# Substitutions in a nanobody against an NAD(P)-dependent oxidoreductase

The target was an NAD(P)-dependent oxidoreductase from unclassified Caldilineaceae.

Target sequence: MKLLITSAANPLAQFLGQQLAANHTVRFTERAPVDLPPLFSETPFAVEFAHSPLGHDMGANLLVRNMDAIIHVAEPLVTDNEYNKIDILTRCTYNLLTAAAEEGVSRLLLISTLGLMADYDPAYRVSERWRPRPNTDPYVLSKHLAEFTAREFAREQKVNVTVLRLGQIVYPDAAATTPGALPSVAAAIVAQAVENVLAAAAERWAIYHIGNESTHPHFTMSKAKAKVLV

Starting nanobody, numbered sequentially: QVQLVESGGGMVQPGGSLRLSCAASGFSISEIAMSWVRRAPGKGPEWVSYIGFLTGKALYADSVKGRFTISRDNAKNTLYLQMNSLKPEDTALYYCARLNYTKGLRYYWGQGTQVTVSS

Computed backbone of the complex, before any changes:
Amino acid sequence: MKLLITSAANPLAQFLGQQLAANHTVRFTERAPVDLPPLFSETPFAVEFAHSPLGHDMGANLLVRNMDAIIHVAEPLVTDNEYNKIDILTRCTYNLLTAAAEEGVSRLLLISTLGLMADYDPAYRVSERWRPRPNTDPYVLSKHLAEFTAREFAREQKVNVTVLRLGQIVYPDAAATTPGALPSVAAAIVAQAVENVLAAAAERWAIYHIGNESTHPHFTMSKAKAKVLV
Amino acid sequence: QVQLVESGGGMVQPGGSLRLSCAASGFSISEIAMSWVRRAPGKGPEWVSYIGFLTGKALYADSVKGRFTISRDNAKNTLYLQMNSLKPEDTALYYCARLNYTKGLRYYWGQGTQVTVSS
């Protein structure tokens, strides 16, 4: 498949693209320049970078044209102002989905957060069928607005959308640490879920909770285990 | 802490074979793509081979295709490079490598193992 991956400065975007590049053609995009790994002589990977502000113009259409799927990581830059994160992420998500619909790109995977479910009483067993309870934290709220925006494009049958609500991502760069408020999830598990979603028939609208349920049993993961982690 | 230790190098005649090993610690080799890189005398680093973890697909530089085979043993947390039909131009210091994702996009690599192919 030919895959567009957004938020290329983010470690998850890089991990996904670098692991998927063996079997897929990967295009990274970001609102700012991104330093890709140094090449030793020739690259074996079909990996490219295209800068895009994800603006309200034909630039977004050219970016997504001829892609088989979009992995919208939807992460801010480290340099983004905390109060502008909602504006930037909501606008970029809308423009990306609009361009995808216009160019006939039928699949988008949205990376979201289990932080949307963290305000429920820990005595509950919370699943994907429960309503999100975002708070006023700009990061959590921006993910909720991204999901809300994407749901409307899926409802109108313009783009098939799968949402992956992740716990705290653990990369193979260091030993695992004590989990915080959210269950941990290995980056390798996220990559496997993405690969399995891409290999399966598109769902018009689906949400999956992905994390380590053994440490946080009030987040149920049974849907993901049955469908995307087989 | 991430550590990679290469071994299995040595001297061999043209047409001979060697098997390189890379013992990994501080991470699971089953959770990330791995590479072999070599540095010939007086030259910069050259990518040799890659193996992904999602499907185990292997990729090779054109100069080694059909002669070299990358593999891994997840139980031993060890990466391998089987090198057959060795040529003098394969003489180099061989490293295994992986990317760092949280501390810049730089490679982790070991000390390397010397392969010398001489008539």

All structures and outcomes were computed rather than measured, so every effect on binding is a prediction.

## Y107H

In the starting design, Y107 of the binder's CDR3 rested against target F40. Replacing it with histidine was predicted to weaken binding greatly, and the substitution was dropped. No reliable binding arrangement emerged. The smaller, more polar ring may have covered F40 poorly among these particular neighbors.

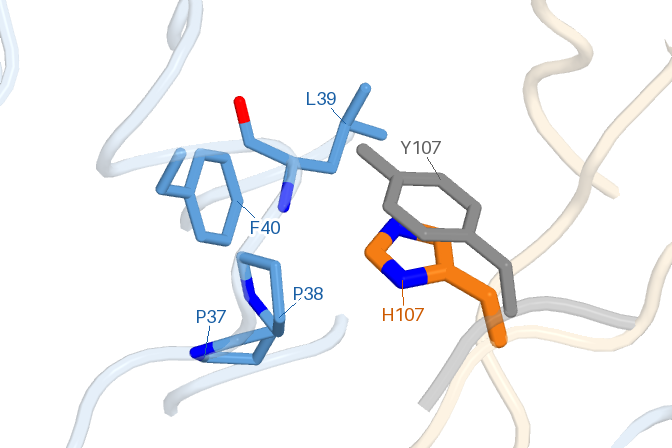
Y107H near target P37, P38, L39 and F40, with the old side chain gray, the new one orange and target residues blue. Only one of the repeated predictions is pictured each time, with dashes for its possible hydrogen bonds; some don't hold up in repeat predictions, and the text doesn't count them.

## N100S

Binder N100, in CDR3, only grazed target D173. With serine there, predicted affinity was lower, and asparagine stayed. S100 formed a hydrogen bond to D173, but among other shifts, binder R98 lost its bond to the backbone of target P172, and binder T102 lost contact with target Y171. The new bond apparently did not repay the disturbance around it.

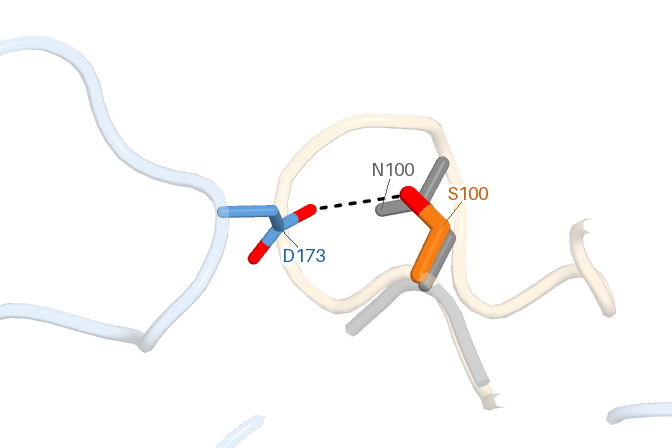
N100S beside target D173.

## K57M

Binder K57, in CDR2, lay against target A22 and hydrogen-bonded to its backbone. Methionine was predicted to be severely damaging and was rejected. The nanobody could not be placed with confidence. Methionine keeps a long aliphatic chain but has no side-chain donor, so loss of the hydrogen bond was a plausible cause.

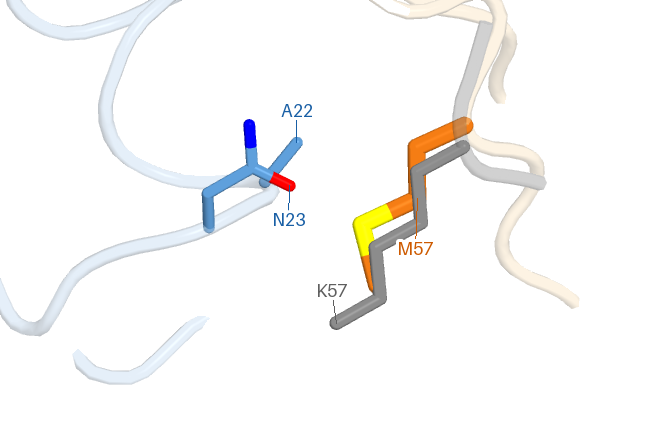
K57M beside target A22 and N23.

## E31F

Binder E31, in CDR1, touched target A188. Phenylalanine was expected to reduce affinity, so the starting design remained the current lead. F31 still touched A188, and a few packing contacts appeared elsewhere, but the hydrogen bonds from binder R98 to target P172 and from binder Y101 to target Q19 disappeared. The bulky ring may have nudged the interface out of register.

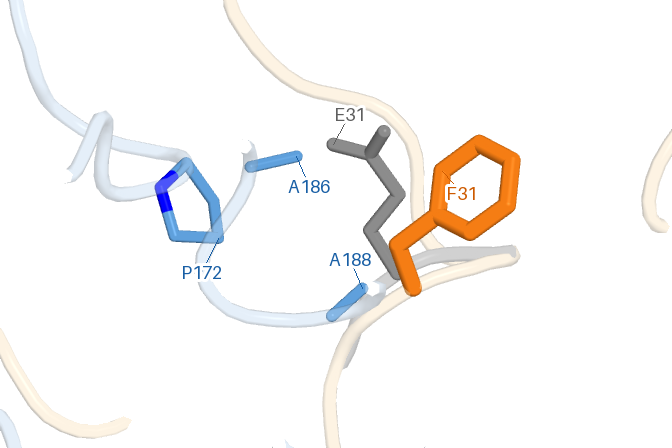
E31F with target P172, A186 and A188.

## E31D, A33P, G56D and L99Y

In the binder's CDR1, E31 touched target A188, and the backbone of A33 bonded to target Q19. Binder G56 in CDR2 had no consistent partner, while L99 in CDR3 met target Q18 and P37. Together, the substitutions were predicted to destabilize the complex sharply, and none was kept. There was no dependable model to inspect. Proline lacks a backbone amide hydrogen, and replacing glycine can strain a turn, but no single cause could be isolated.

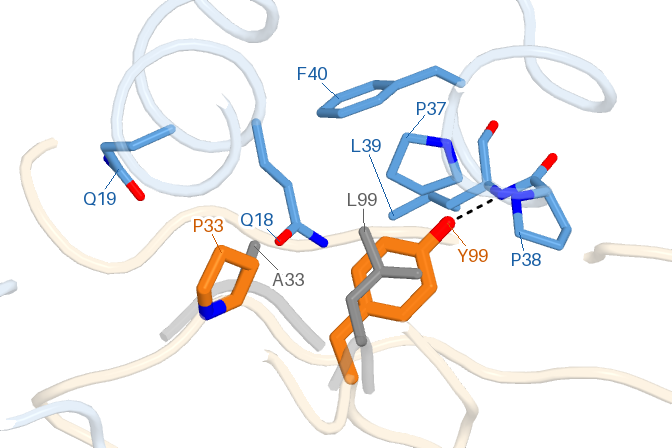
L99Y and A33P with target Q18, Q19 and P37 through F40.

## Y50V

Binder Y50, in CDR2, hydrogen-bonded to the backbone of target Q18 and lay against target A22 and F45. Valine was predicted to strengthen binding, and this design became the current lead.

V50 itself had no persistent target contact. However, binder A33 traded its backbone bond to target Q19 for packing against Q18, the backbone of binder F53 bonded to Q19 instead, and binder L54 reached target E195. Binder V2 and W47 lost contact with target D173 and P44, respectively. Removing the large ring may have let the loops settle more comfortably against the target helix, which suggests that a well-connected side chain can still be an obstacle.

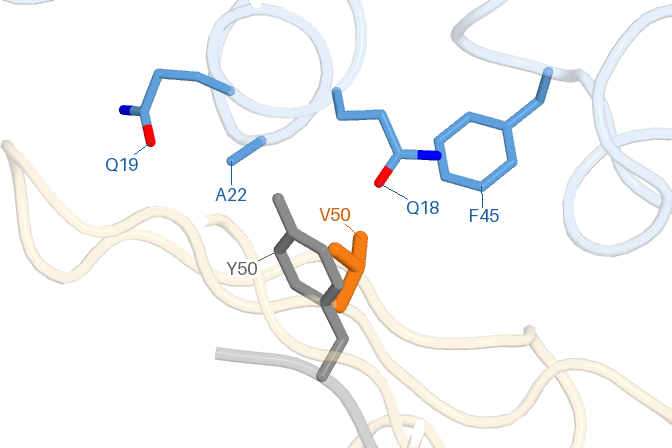
Y50V with target Q18, Q19, A22 and F45.

## G52F, L99K, Y101F and Y107H

In the current lead, binder G52 in CDR2 brushed target Q19 and A22, and binder L99 met target Q18 and P37. Binder Y101 sat among target P11, Q14, F15 and Y171, with a backbone bond to D173. Binder Y107 now bonded to target Q18 and lay along P37 through L39. The combination was expected to enhance affinity, and all four substitutions joined Y50V in the current lead.

F52 reached target A22 and F40, plausibly filling space that glycine had left empty, and binder V50 also met F40. K99 hydrogen-bonded to target Q14 and lay against L39, a fitting role for a long chain with a polar tip. F101 kept most of the tyrosine's contacts, while H107 touched target P38, F40 and S41. Credit could not be divided. Y107H had been predicted to be damaging alone, so either its new surroundings suited it or the other changes outweighed its cost.

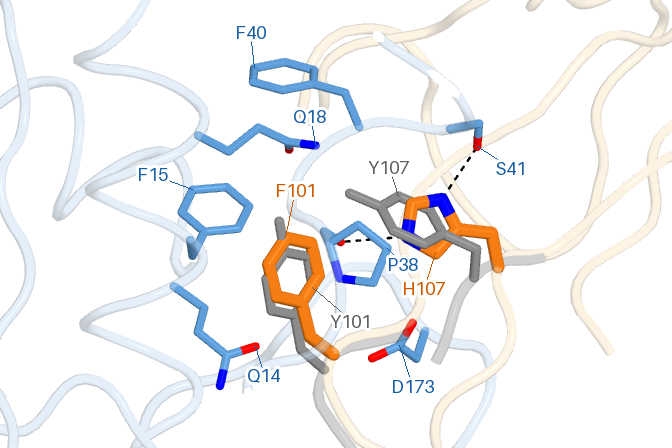
Y101F and Y107H with target Q14, F15, Q18, P38, F40, S41 and D173.

## F27W, T55Q, R98N and L105W

Binder F27 in CDR1 rested on target P172, and binder T55 in CDR2 skimmed target A22 and N23. In CDR3, R98 bonded to the P172 backbone and formed a salt bridge with target D173, while L105 touched target P37. Predicted affinity was far lower with these substitutions, and they were discarded.

W27 met target D173, Q55 bonded to target N23, and W105 spread across target A9 through P11, L36 and P37. The short, neutral N98 had no stable partner. Losing the salt bridge may have outweighed the added packing, although crowding by either tryptophan was also possible.

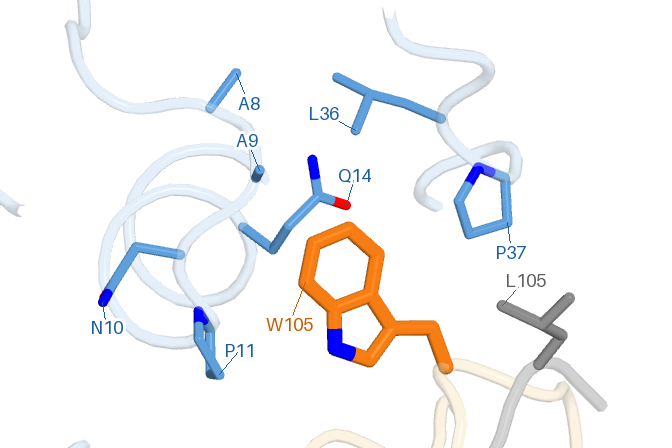
L105W with target A8 through P11, Q14, L36 and P37.

## F53G, F101Y, K103S and H107Y

Binder F53, in CDR2, nestled against target F15, Q19 and A188. In CDR3, F101 engaged target Q14, F15, Y171 and D173, K103 had no regular partner, and H107 touched target P38, F40 and S41. The set was predicted to weaken binding greatly and was not carried forward. Its binding geometry was uncertain. Stripping away the F53 ring was a reasonable suspect, since glycine leaves a cavity and loosens a loop, but that change was never tested alone.

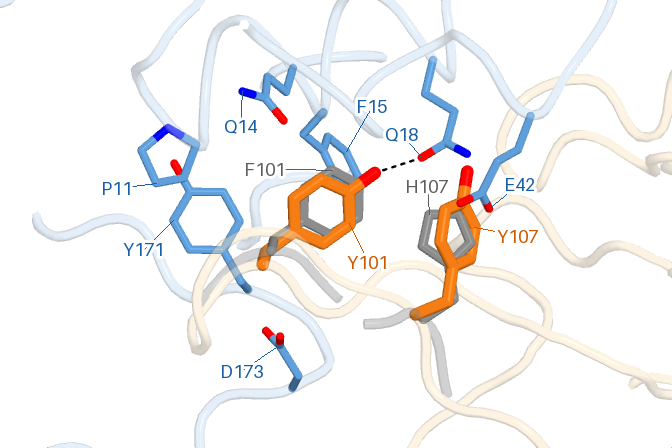
F101Y and H107Y with target P11, Q14, F15, Q18, E42, Y171 and D173.

## F53M, K57R, T102S and H107Y

Binder F53 and H107 had the contacts just described. Binder K57 bonded to the backbone of target A22, and binder T102 touched target Y171 while bonding to D173 through both backbone and side chain. These substitutions were expected to reduce affinity steeply, leaving the current lead unchanged. No trustworthy placement was found. Each exchange was fairly conservative, but several small changes of shape may have added up.

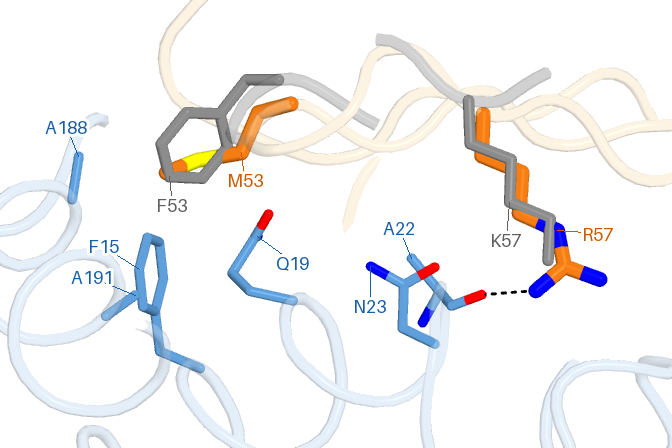
F53M and K57R with target F15, Q19, A22, N23, A188 and A191.

## F52Q

Binder F52 lay against target A22 and F40. Glutamine was predicted to destabilize the complex markedly, so phenylalanine stayed. Q52 bonded to the backbone of target Q18 and Q19 and still touched A22, but it no longer reached F40, and binder K99 lost contact with target L39. This single substitution suggested that nonpolar bulk spanning the target's helix and loop was worth more here than added hydrogen bonds.

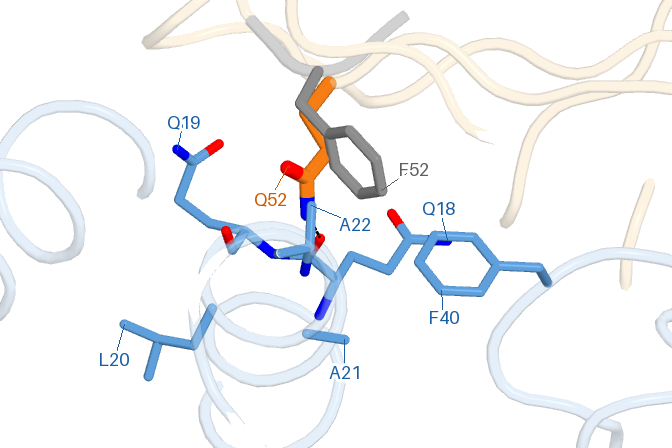
F52Q with target Q18 through A22 and F40.

## N100Y

Binder N100 still made only glancing contact with target D173. Tyrosine was predicted to be highly damaging and was rejected. The model gave no convincing arrangement. Since both a smaller and a larger replacement had fared worse, asparagine may have helped to shape CDR3.

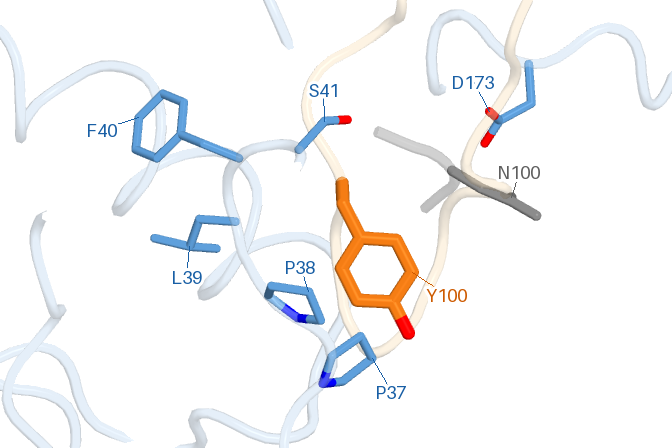
N100Y, laid onto the earlier design's pose, with target P37 through S41 and D173.

## G26T

Binder G26, in CDR1, lay at the edge of contact with target A174. Threonine was predicted to be advantageous, and this design became the current lead. T26 touched A174 just as lightly, so the contacts did not explain the gain.

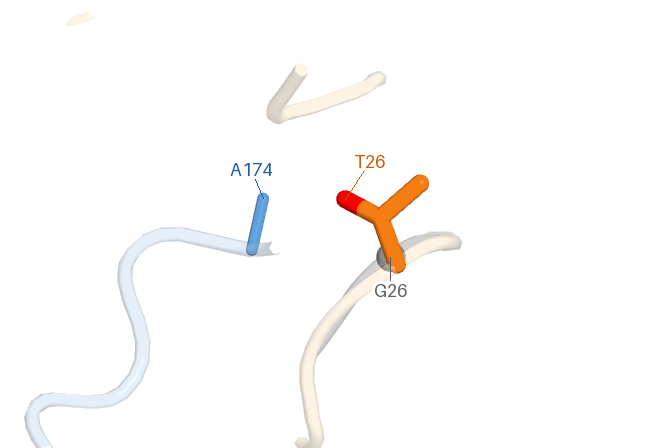
G26T beside target A174.

## I32N, K99W, G104F and L105T

Binder I32, in CDR1, rested on target P172. In CDR3, K99 lay against target Q14 and L39 and now bonded to the P38 backbone, G104 grazed target P37, and L105 met target Q14 and P37. With all four replaced, predicted affinity was much lower, and the current lead was retained. The complex could not be modeled reliably. Polar groups at packing positions, or large rings crowding CDR3, could have been responsible.

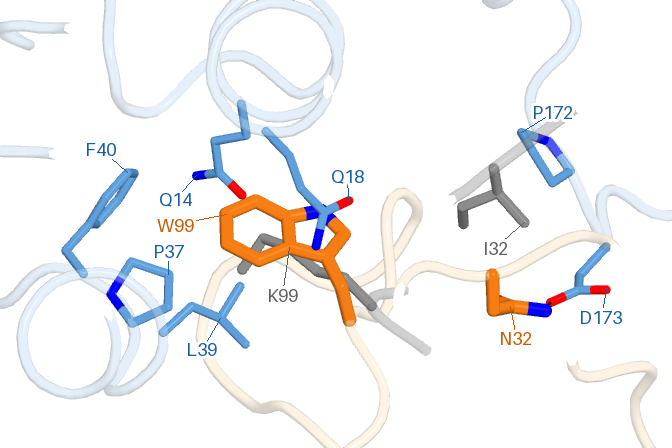
K99W and I32N with target Q14, Q18, P37, L39, F40, P172 and D173.

## The resulting design and the target's preferences

The best design carried G26T, Y50V, G52F, L99K, Y101F and Y107H, and its predicted affinity was far higher than that of the starting nanobody.

Final sequence: QVQLVESGGGMVQPGGSLRLSCAASTFSISEIAMSWVRRAPGKGPEWVSVIFFLTGKALYADSVKGRFTISRDNAKNTLYLQMNSLKPEDTALYYCARKNFTKGLRHYWGQGTQVTVSS

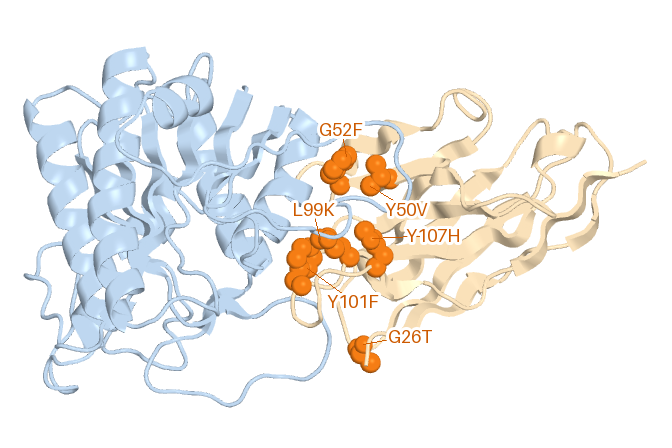
The final complex, with the target pale blue, the binder pale orange and side chains that differ from the start as orange spheres.

The predictions favored a binder with a nonpolar center: compact V50 against target F40, aromatic F52 spanning target A21, A22 and F40, and the rings of F53 and F101 against target F15. Single substitutions supported the choices at 50 and 52, whereas 53 and 101 were changed only in groups.

Around that center, the favored binder offered polar partners. Its R98 and T102 engaged target D173, while its K57, K99 and H107 bonded to the target backbone at A22, P38 and S41, respectively. Binder T26 and N100 were also preferred despite scant contact.

The predictions argued against glutamine at binder position 52, methionine at 57, phenylalanine at 31, and serine or tyrosine at 100. Less directly, they discouraged removing the binder's F53 ring or R98 charge. New contacts tended not to help when they came at the expense of these packing and polar anchors.